# Redesigning a Two-Helix Minibinder Against FrmR

The target is the transcriptional repressor FrmR, a bacterial protein that senses formaldehyde; the chain shown may be one domain of it. All structures here are computed models, and every binding outcome is an estimate drawn from predicted interfaces, not a laboratory measurement.

Target sequence: MDYDRKMKNRVSRIEGQLRGILRMMEEGQDCRDVITQLSAARSAIDRTIGVVVSSNLIDCVKEAEQNGDGQTEELVKEAVNLLVKSR

Starting binder sequence: SEEEEEEFDRALIELADWATDMKEKIAADMAAAADHDNDDGDDDEEVLEILSTLLSIISSLLYRRRNR

The predicted pose of the binder on its target:
Amino acid sequence: MDYDRKMKNRVSRIEGQLRGILRMMEEGQDCRDVITQLSAARSAIDRTIGVVVSSNLIDCVKEAEQNGDGQTEELVKEAVNLLVKSR
Amino acid sequence: SEEEEEEFDRALIELADWATDMKEKIAADMAAAADHDNDDGDDDEEVLEILSTLLSIISSLLYRRRNR
Repeated sequence: MDYDRKMKNRVSRIEGQLRGILRMMEEGQDCRDVITQLSAARSAIDRTIGVVVSSNLIDCVKEAEQNGDGQTEELVKEAVNLLVKSR
Repeated sequence: SEEEEEEFDRALIELADWATDMKEKIAADMAAAADHDNDDGDDDEEVLEILSTLLSIISSLLYRRRNR
């Protein structure tokens, strides 16, 4: 899959969040503040997963409509496993 | 077979439910962040558009399968 600049920027922002959390820990900041930032990073990861899977599925379904094949079913079931059941 | 078709329809509905729930979470986060910097708001709007496109595709697939 070809990942564009916007997708890579989402992951880079998460990287920055994690580096900031490490600095908070090194500075001995309050654990409640650290947990709050960890929760924000988790939410950003969840959204990124959703975008990767949804964008990929949208592209694959559009291609399958031209070919009229059954590959769409397997892709949808895989997306359900990645997004719905793995939570 | 009929069982495979029913499984596919259920998977489509589950994915639509997931996408709807994700849109609601993002909308709630945007409302909570209304006092803040707007850069993250632009990314949230893009994610909402992707999820809306996904829901439109799912609706079209369900409609065509039931009217066939």

The starting design is a 68-residue minibinder that lays two helices on the target. In helix 1, Phe8, Leu12, Leu15 and Trp18 form a greasy stripe along target residues Thr72 to Val84, while Glu7 pairs with target Lys77 and Asp29 with target Arg47. In helix 2, Asp43, Asp44 and Glu46 face the basic target residues Lys6, Arg10, Arg13 and Arg47. Further along, Val47, Ile50, Thr53, Leu54 and Ile57 cover target residues Val51 to Val61. Each mutant below is built on the running best, which at first is this design.

## 1. Phenylalanine 8 to leucine, lysine 25 to glutamate

Problem: Phe8 packs against target Thr72, Glu73 and Val76. Lys25, later in helix 1, has no steady contact. Where does the mutant with both swaps land relative to the running best?

Solution: On par, by prediction, so the starting design stays the running best. Leu8 keeps Glu73 and Val76 but loses Thr72, and Glu25 only grazes target Arg47. Leucine is smaller than phenylalanine but still greasy, which probably preserves enough of the packing.

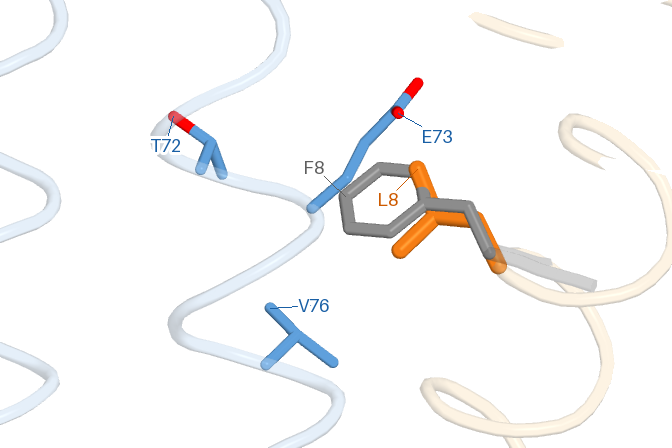
Phenylalanine 8 to leucine beside target Thr72, Glu73 and Val76, with the old side chain gray, the new one orange and the target's residues blue. Each close-up shows one of several predicted models, with close polar atoms joined by dashes; some don't hold up in repeat predictions, and the text doesn't count them.

## 2. Glutamate 4 to tyrosine, phenylalanine 8 to methionine, leucine 12 to threonine

Problem: Glu4 grazes target Glu73, Phe8 packs on Thr72, Glu73 and Val76, and Leu12 packs on Val76. Predict the consequence of the three swaps for target engagement.

Solution: Probably weaker engagement; the running best is unchanged. Met8 now leans on target Glu73 and Lys77, Tyr4 grazes Glu73 and Glu74, and Thr12 hardly meets Val76. Leu15 also loses Ala79, and Trp18 loses Val84. Threonine is smaller and more polar than leucine, a likely handicap against valine, though the swaps are not separated.

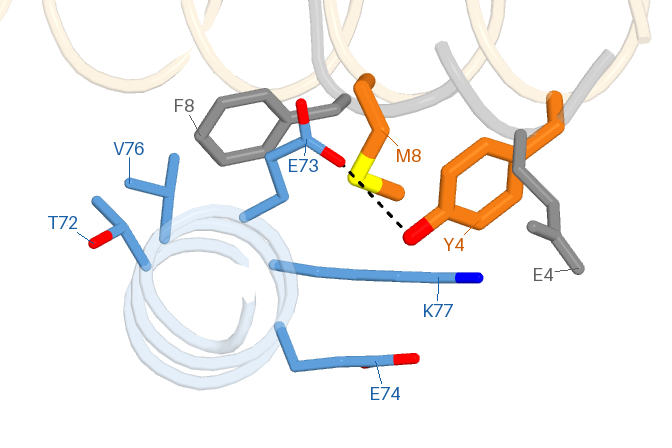
Phenylalanine 8 to methionine and glutamate 4 to tyrosine, near target Thr72, Glu73, Glu74, Val76 and Lys77.

## 3. Glutamate 7 to glutamine, leucine 12 to valine, aspartate 43 to asparagine, glutamate 46 to aspartate

Problem: Glu7 forms a salt bridge with target Lys77, Asp43 with Arg13, and Glu46 with both Lys6 and Arg10. Leu12 packs on Val76. Is predicted binding diminished in the mutant?

Solution: Yes, diminished, and nothing is carried forward. Gln7 and Val12 only brush their old partners. Asn43 makes a hydrogen bond from its backbone to target Arg10 but loses the Arg13 salt bridge, and Asp46 keeps Lys6 but not Arg10. Ala11 gains Val80, while Leu15 loses Ala79 and Trp18 loses Val84. Removing negative charge at 7 and 43, opposite basic residues, is a likely part of the cost.

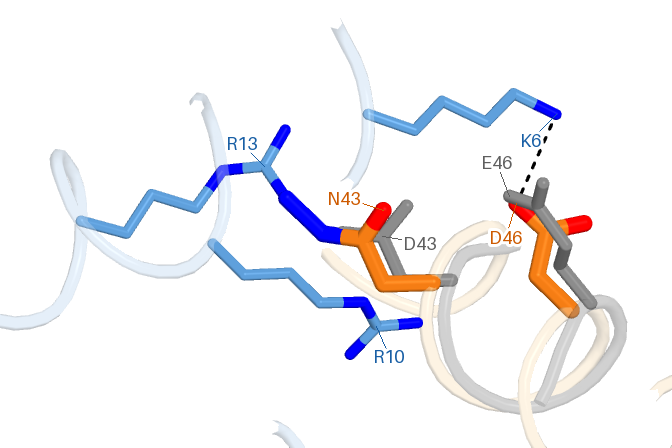
Glutamate 46 to aspartate and aspartate 43 to asparagine, near target Lys6, Arg10 and Arg13.

## 4. Leucine 15 to phenylalanine, aspartate 44 to glutamate

Problem: Leu15, mid-helix 1, packs on target Ala79. Asp44, near the start of helix 2, forms a salt bridge with Arg47. Tag the mutant with one of: better, worse, tie.

Solution: Worse, according to the model; the running best stands. Phe15 reaches target Val53, Leu57, Val80 and Leu83, and Glu44 keeps its salt bridge. Phe8 gains Lys77 and Trp18 gains Arg87, but Glu7 loses Lys77, Leu12 loses Val76, Trp18 loses Val84, and Glu5 comes near the like-charged Glu73. The bulkier ring perhaps disturbs its neighbors' packing.

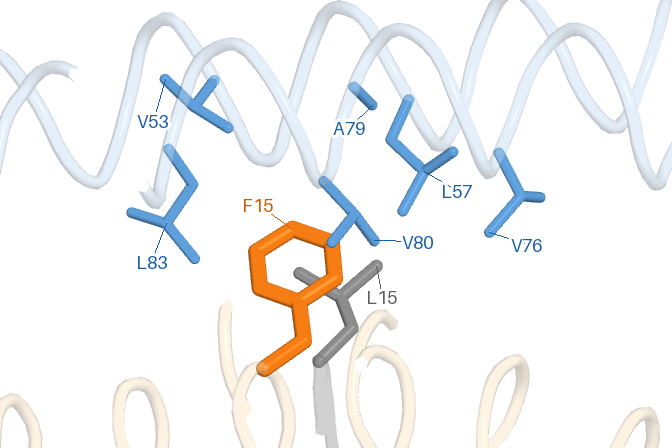
Leucine 15 to phenylalanine, near target Val53, Leu57, Val76, Ala79, Val80 and Leu83.

## 5. Glutamate 4 to arginine, leucine 15 to isoleucine, isoleucine 26 to glutamate

Problem: Glu4 grazes target Glu73, Leu15 packs on Ala79, and Ile26, late in helix 1, packs on Arg47. Assume all three swaps are introduced. Is binding predicted to drop?

Solution: Yes, predicted to drop, so the starting design remains the running best. Yet Glu26 adds a salt bridge to target Arg47, Ile15 packs on Leu57 and Val80, and Leu54 gains Ser54. Arg4 still only grazes Glu73. The one listed loss is Trp18 from Val84, and the contacts do not fully explain the result.

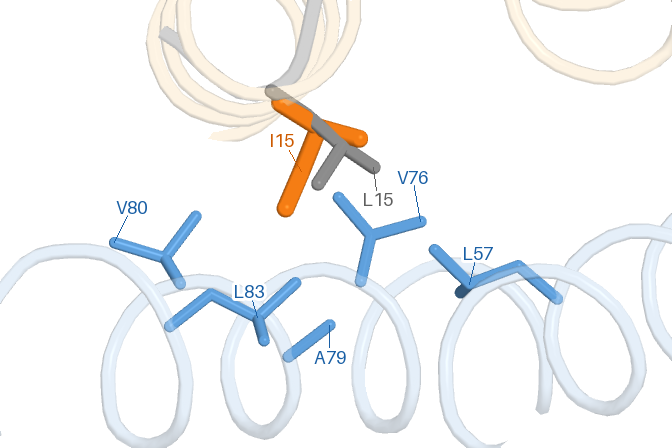
Leucine 15 to isoleucine, near target Leu57, Val76, Ala79, Val80 and Leu83.

## 6. Methionine 22 to aspartate, isoleucine 26 to glutamate, leucine 61 to phenylalanine

Problem: Met22 grazes target Arg47 and Ile26 packs on it. Leu61, late in helix 2, packs on Thr72. Where does the mutant land relative to the running best?

Solution: Far below it, by prediction, and the swaps are dropped. The model no longer places the binder with confidence, so there are no new contacts to interpret and no way to say which swap matters most.

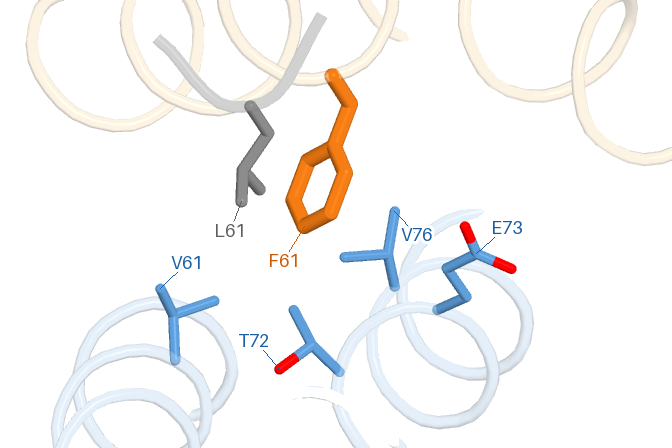
Leucine 61 to phenylalanine, near target Val61, Thr72, Glu73 and Val76.

## 7. Isoleucine 26 to tyrosine, isoleucine 50 to serine

Problem: Ile26 packs on target Arg47, and Ile50, in the middle of helix 2, packs on Ser54. Predict the consequence of the two swaps for target engagement.

Solution: Probably much weaker engagement; the running best does not change. Again the placement is too uncertain to read contacts from. Serine is smaller and more polar than isoleucine, so lost greasy packing at 50 may contribute, but tyrosine 26 could be responsible too.

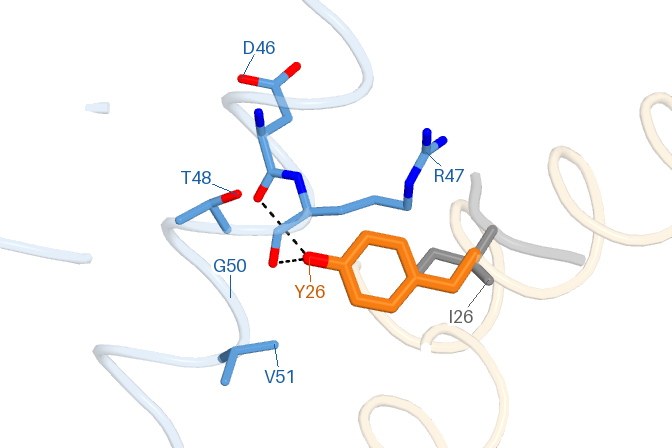
Isoleucine 26 to tyrosine, near target Asp46, Arg47, Thr48, Gly50 and Val51.

## 8. Phenylalanine 8 to methionine, aspartate 43 to alanine, aspartate 44 to tryptophan

Problem: Phe8 packs on target Thr72, Glu73 and Val76. Asp43 and Asp44 form salt bridges with Arg13 and Arg47. Is predicted binding diminished in the mutant?

Solution: Yes, diminished, and the running best is kept. Met8 holds all three of its target contacts. Ala43 merely grazes Arg10 and Arg13, Trp44 finds no steady partner, and Leu54 loses Leu57. The likely cost is the removal of two negative charges facing arginines.

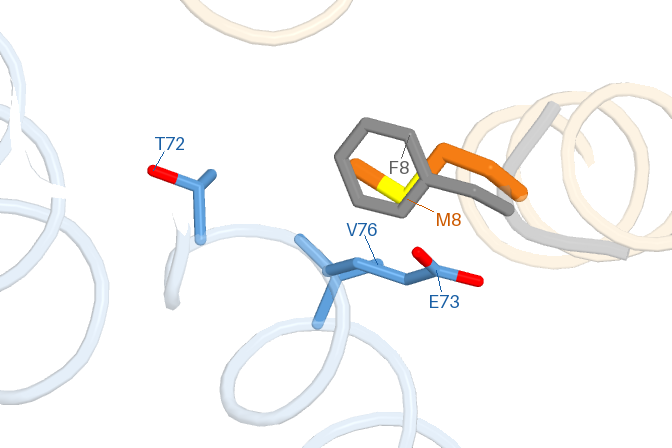
Phenylalanine 8 to methionine, near target Thr72, Glu73 and Val76.

## 9. Phenylalanine 8 to tyrosine, lysine 25 to glutamate, glutamate 46 to aspartate

Problem: Phe8 packs on target Thr72, Glu73 and Val76, Lys25 has no steady contact, and Glu46 forms salt bridges with Lys6 and Arg10. Tag the mutant with one of: better, worse, tie.

Solution: Better, by prediction. All three swaps carry forward in a new running best. Tyr8 keeps Glu73 and Val76, Glu25 grazes target Ser43 and Arg47, and Asp46 holds Lys6 but not Arg10. Tyrosine keeps an aromatic ring and adds polarity, which may suit a patch that mixes valine with glutamate. The gain belongs to the set, not to any one swap.

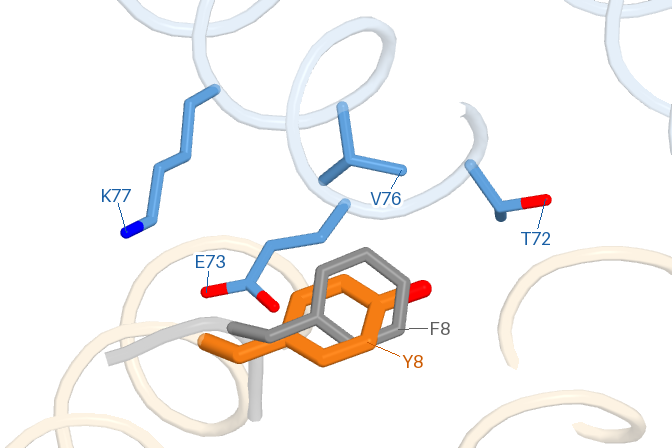
Phenylalanine 8 to tyrosine, near target Thr72, Glu73, Val76 and Lys77.

## 10. Glutamate 7 to asparagine, glutamate 14 to leucine, leucine 15 to isoleucine

Problem: Glu7 forms a salt bridge with target Lys77, Glu14 grazes Val80 and Val84, and Leu15 packs on Ala79 and Val80. Assume the swaps are introduced. Is binding predicted to drop?

Solution: Yes, predicted to drop, so the mutant from trial 9 stays the running best. Asn7 has no steady contact, Leu14 grazes target Arg87, and Ile15 packs on Val80 and Val84. Trp18 trades Val84 for Val53, Met22 gains the target's Asp46, and Glu25 sits near that same like-charged residue. Leu54 loses Ile58 and Leu61 loses Thr72. Neutral asparagine cannot replace the salt bridge to Lys77, a probable contributor.

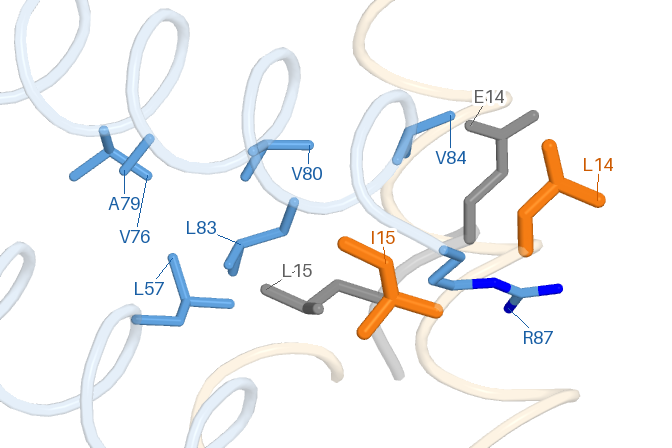
Leucine 15 to isoleucine and glutamate 14 to leucine, near target Leu57, Val76, Ala79, Val80, Leu83, Val84 and Arg87.

## 11. Aspartate 21 to asparagine, valine 47 to alanine

Problem: Asp21, in helix 1, has no steady target contact. Val47, in helix 2, packs on target Val51. Where does the mutant land relative to the running best?

Solution: Above it, by prediction, and both swaps carry forward. Ala47 only grazes target Arg10 and Val51, Asn21 still touches nothing steadily, and Ile50 packs on Ser54. The smaller alanine may let neighboring residues settle better, but the contacts give only thin support for that.

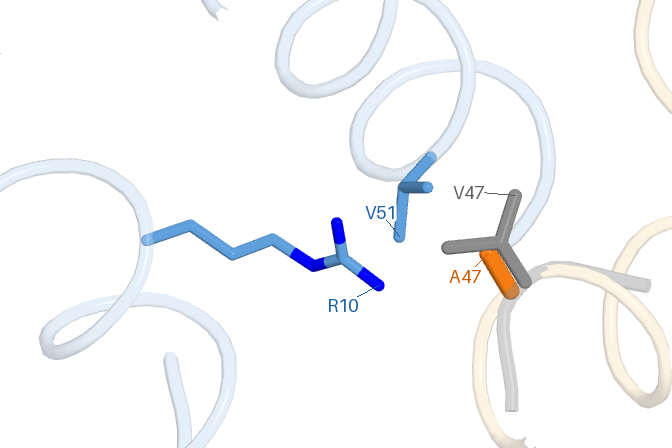
Valine 47 to alanine, near target Arg10 and Val51.

## 12. Alanine 11 to glutamate, aspartates 39 and 40 to alanine, arginine 65 to asparagine

Problem: Ala11 grazes target Val76, Lys77 and Val80. Asp40 forms a salt bridge with Arg13, while Asp39 and Arg65 have no steady contact. Predict the consequence of the four swaps for target engagement.

Solution: Probably stronger engagement, and all four join the running best. Glu11 packs on target Lys77, Ala39 and Ala40 graze Arg13, and Asn65 remains without a steady contact. Arg68, at the tail, gains a salt bridge with target Glu73. A negative charge beside Lys77 plausibly helps, though the swaps are not tested apart.

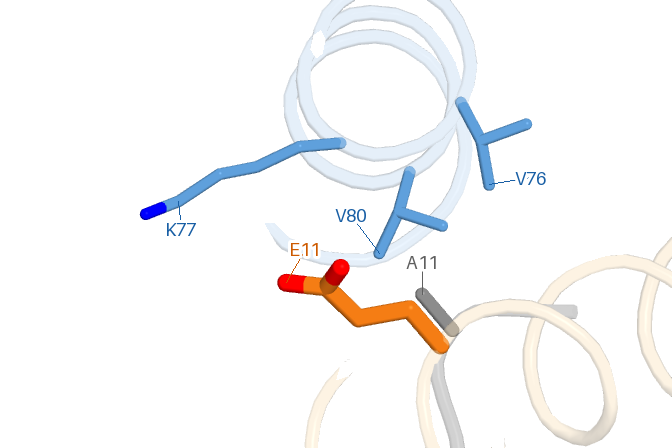
Alanine 11 to glutamate, near target Val76, Lys77 and Val80.

## 13. Tyrosine 8 to histidine, glutamate 14 to tyrosine, leucine 15 to phenylalanine, aspartate 43 to arginine

Problem: Tyr8 packs on target Glu73 and Val76, Glu14 grazes Val80, Val84 and Lys85, and Leu15 packs on Ala79 and Val80. Asp43 forms a salt bridge with Arg13, packs on Arg10 and hydrogen-bonds to it through its own backbone. Is predicted binding diminished in the mutant?

Solution: Yes, severely diminished; the running best is untouched. No trustworthy placement emerges, so new contacts cannot be described. Arg43 would put positive charge where the target already has Arg10 and Arg13, a likely source of repulsion, but three other swaps came with it.

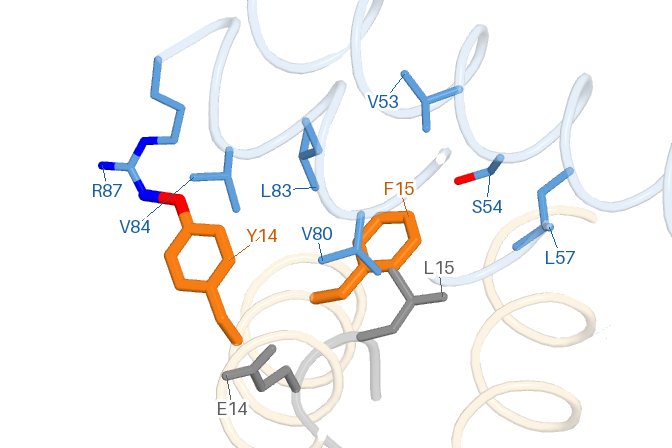
Leucine 15 to phenylalanine and glutamate 14 to tyrosine, near target Val53, Ser54, Leu57, Val80, Leu83, Val84 and Arg87.

## 14. Aspartate 46 to glutamate, isoleucine 57 to glutamine

Problem: Asp46 forms salt bridges with target Lys6 and Arg10. Ile57, in the second half of helix 2, packs on Ile58. Tag the mutant with one of: better, worse, tie.

Solution: Tie, as modelled, so the running best stays as it is. Glu46 keeps the Arg10 salt bridge and packs on Lys6, but lies near the like-charged target Asp4. The Gln57 side chain hydrogen-bonds to the backbone of target Ile58 and packs on Val61. That new polar contact may offset the lost greasy one.

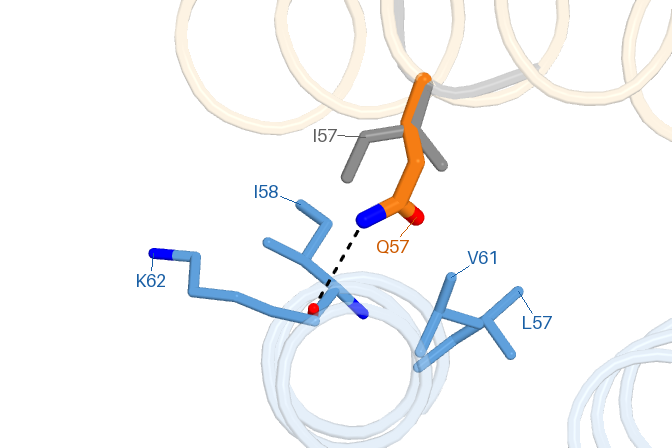
Isoleucine 57 to glutamine, near target Leu57, Ile58, Val61 and Lys62.

## 15. Glutamate 11 to leucine, isoleucine 50 to valine, threonine 53 to aspartate

Problem: Glu11 packs on target Lys77, Ile50 on Ser54 and Thr53 on Ile58. Assume the three swaps are introduced. Is binding predicted to drop?

Solution: No, predicted to stay level, and none is adopted. Leu11 packs on target Lys77 and Val80, Val50 keeps Ser54, and Asp53 only grazes Ile58. Ile57 gains Lys62 and Leu61 gains Val61, while Arg68 loses its salt bridge with Glu73. Gains and losses seem to balance.

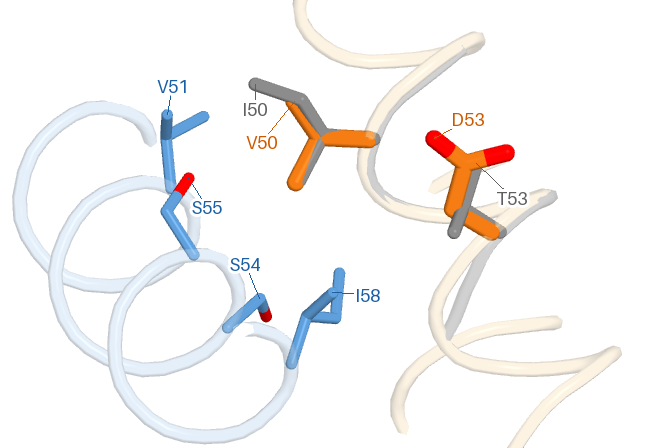
Isoleucine 50 to valine and threonine 53 to aspartate, near target Val51, Ser54, Ser55 and Ile58.

## 16. Isoleucines 50 and 57 to valine, serine 59 to alanine

Problem: Ile50 packs on target Ser54 and Ile57 on Ile58, while Ser59 has no steady contact. Where does the mutant land relative to the running best?

Solution: On par, by prediction, and the running best is retained. Val50 keeps Ser54, Val57 packs on target Val61 instead of Ile58, and Ala59 still has no steady partner. Leu61 gains Val61, while Asp29 loses its packing on Arg47. Valine is slightly smaller than isoleucine but equally greasy in kind, which fits the small effect.

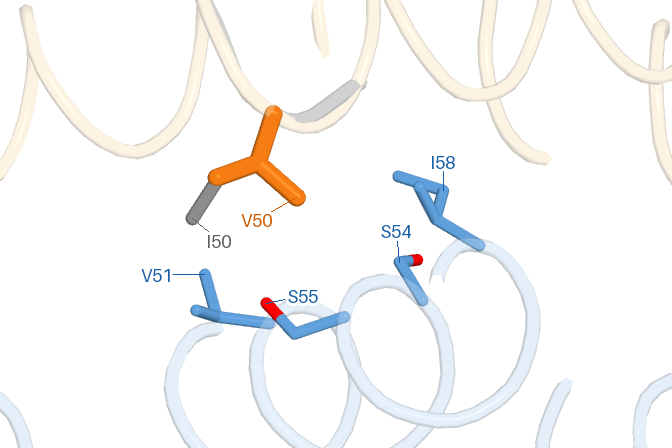
Isoleucine 50 to valine, near target Val51, Ser54, Ser55 and Ile58.

## 17. Glutamate 25 to isoleucine, aspartate 46 to lysine, isoleucine 50 to arginine

Problem: Glu25 grazes target Arg47, Asp46 forms salt bridges with Lys6 and Arg10, and Ile50 packs on Ser54. Predict the consequence of the three swaps for target engagement.

Solution: Probably far weaker engagement, and the swaps are discarded. The model finds no dependable placement. Lys46 would set positive charge against target Lys6 and Arg10, a likely contributor, though the three swaps cannot be separated.

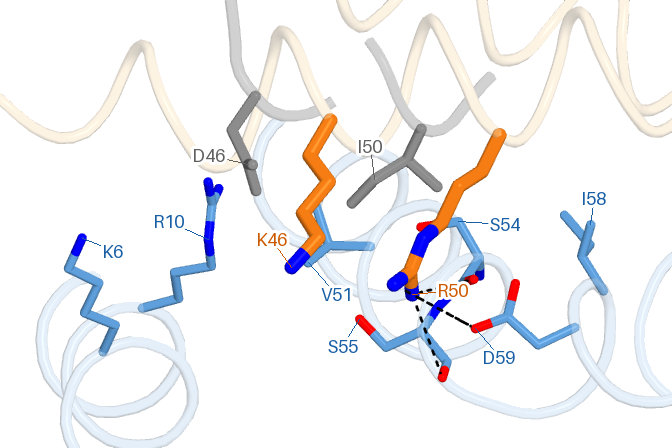
Isoleucine 50 to arginine and aspartate 46 to lysine, near target Lys6, Arg10, Val51, Ser54, Ser55, Ile58 and Asp59.

## The best design

The overall best is the mutant from trial 12, predicted to be far better than the starting design. It combines the swaps of trials 9, 11 and 12: Tyr8, Glu11, Asn21, Glu25, Ala39, Ala40, Asp46, Ala47 and Asn65.

Final binder sequence: SEEEEEEYDRELIELADWATNMKEEIAADMAAAADHDNAAGDDDEDALEILSTLLSIISSLLYRNRNR

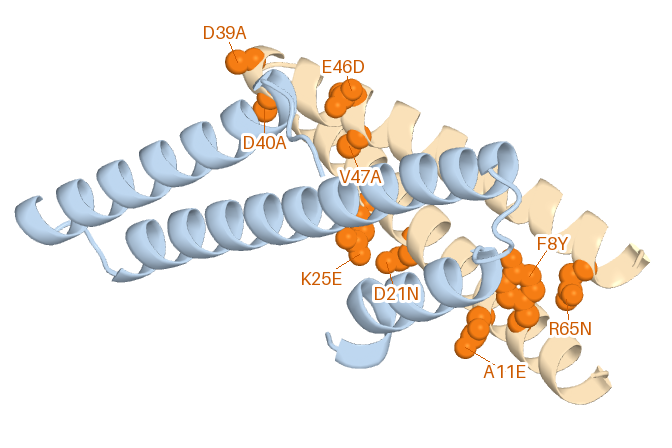
The whole final complex, with the target pale blue, the binder pale orange and the side chains that differ from the start shown as orange spheres.

## What this target wants from a binder

The predictions favor a greasy stripe on helix 1 flanked by acids. Leucine looks safest at 12 and 15: every mutant that replaces either one is predicted to be worse, though always with other swaps present. Position 8 accepts tyrosine or phenylalanine, and leucine in its place gives a tie; methionine appears only in weaker mutants. Glutamate at 7 suits target Lys77, and both neutral replacements sit in weaker mutants. Position 11 is more forgiving, since glutamate and leucine there score alike in company.

On helix 2, the basic patch of Lys6, Arg10 and Arg13 calls for acids at 43 and 46. At 46, aspartate and glutamate both serve. Not every acid is needed, because Asp40 gives way to alanine within an improved mutant. Position 50 favors isoleucine or valine, while 57 tolerates isoleucine, valine or glutamine.

The swaps to avoid are positive charge at 43 or 46, and serine or arginine at 50. All of these occur in mutants whose predicted placement falls apart, but each arrives with other swaps, so the blame remains shared.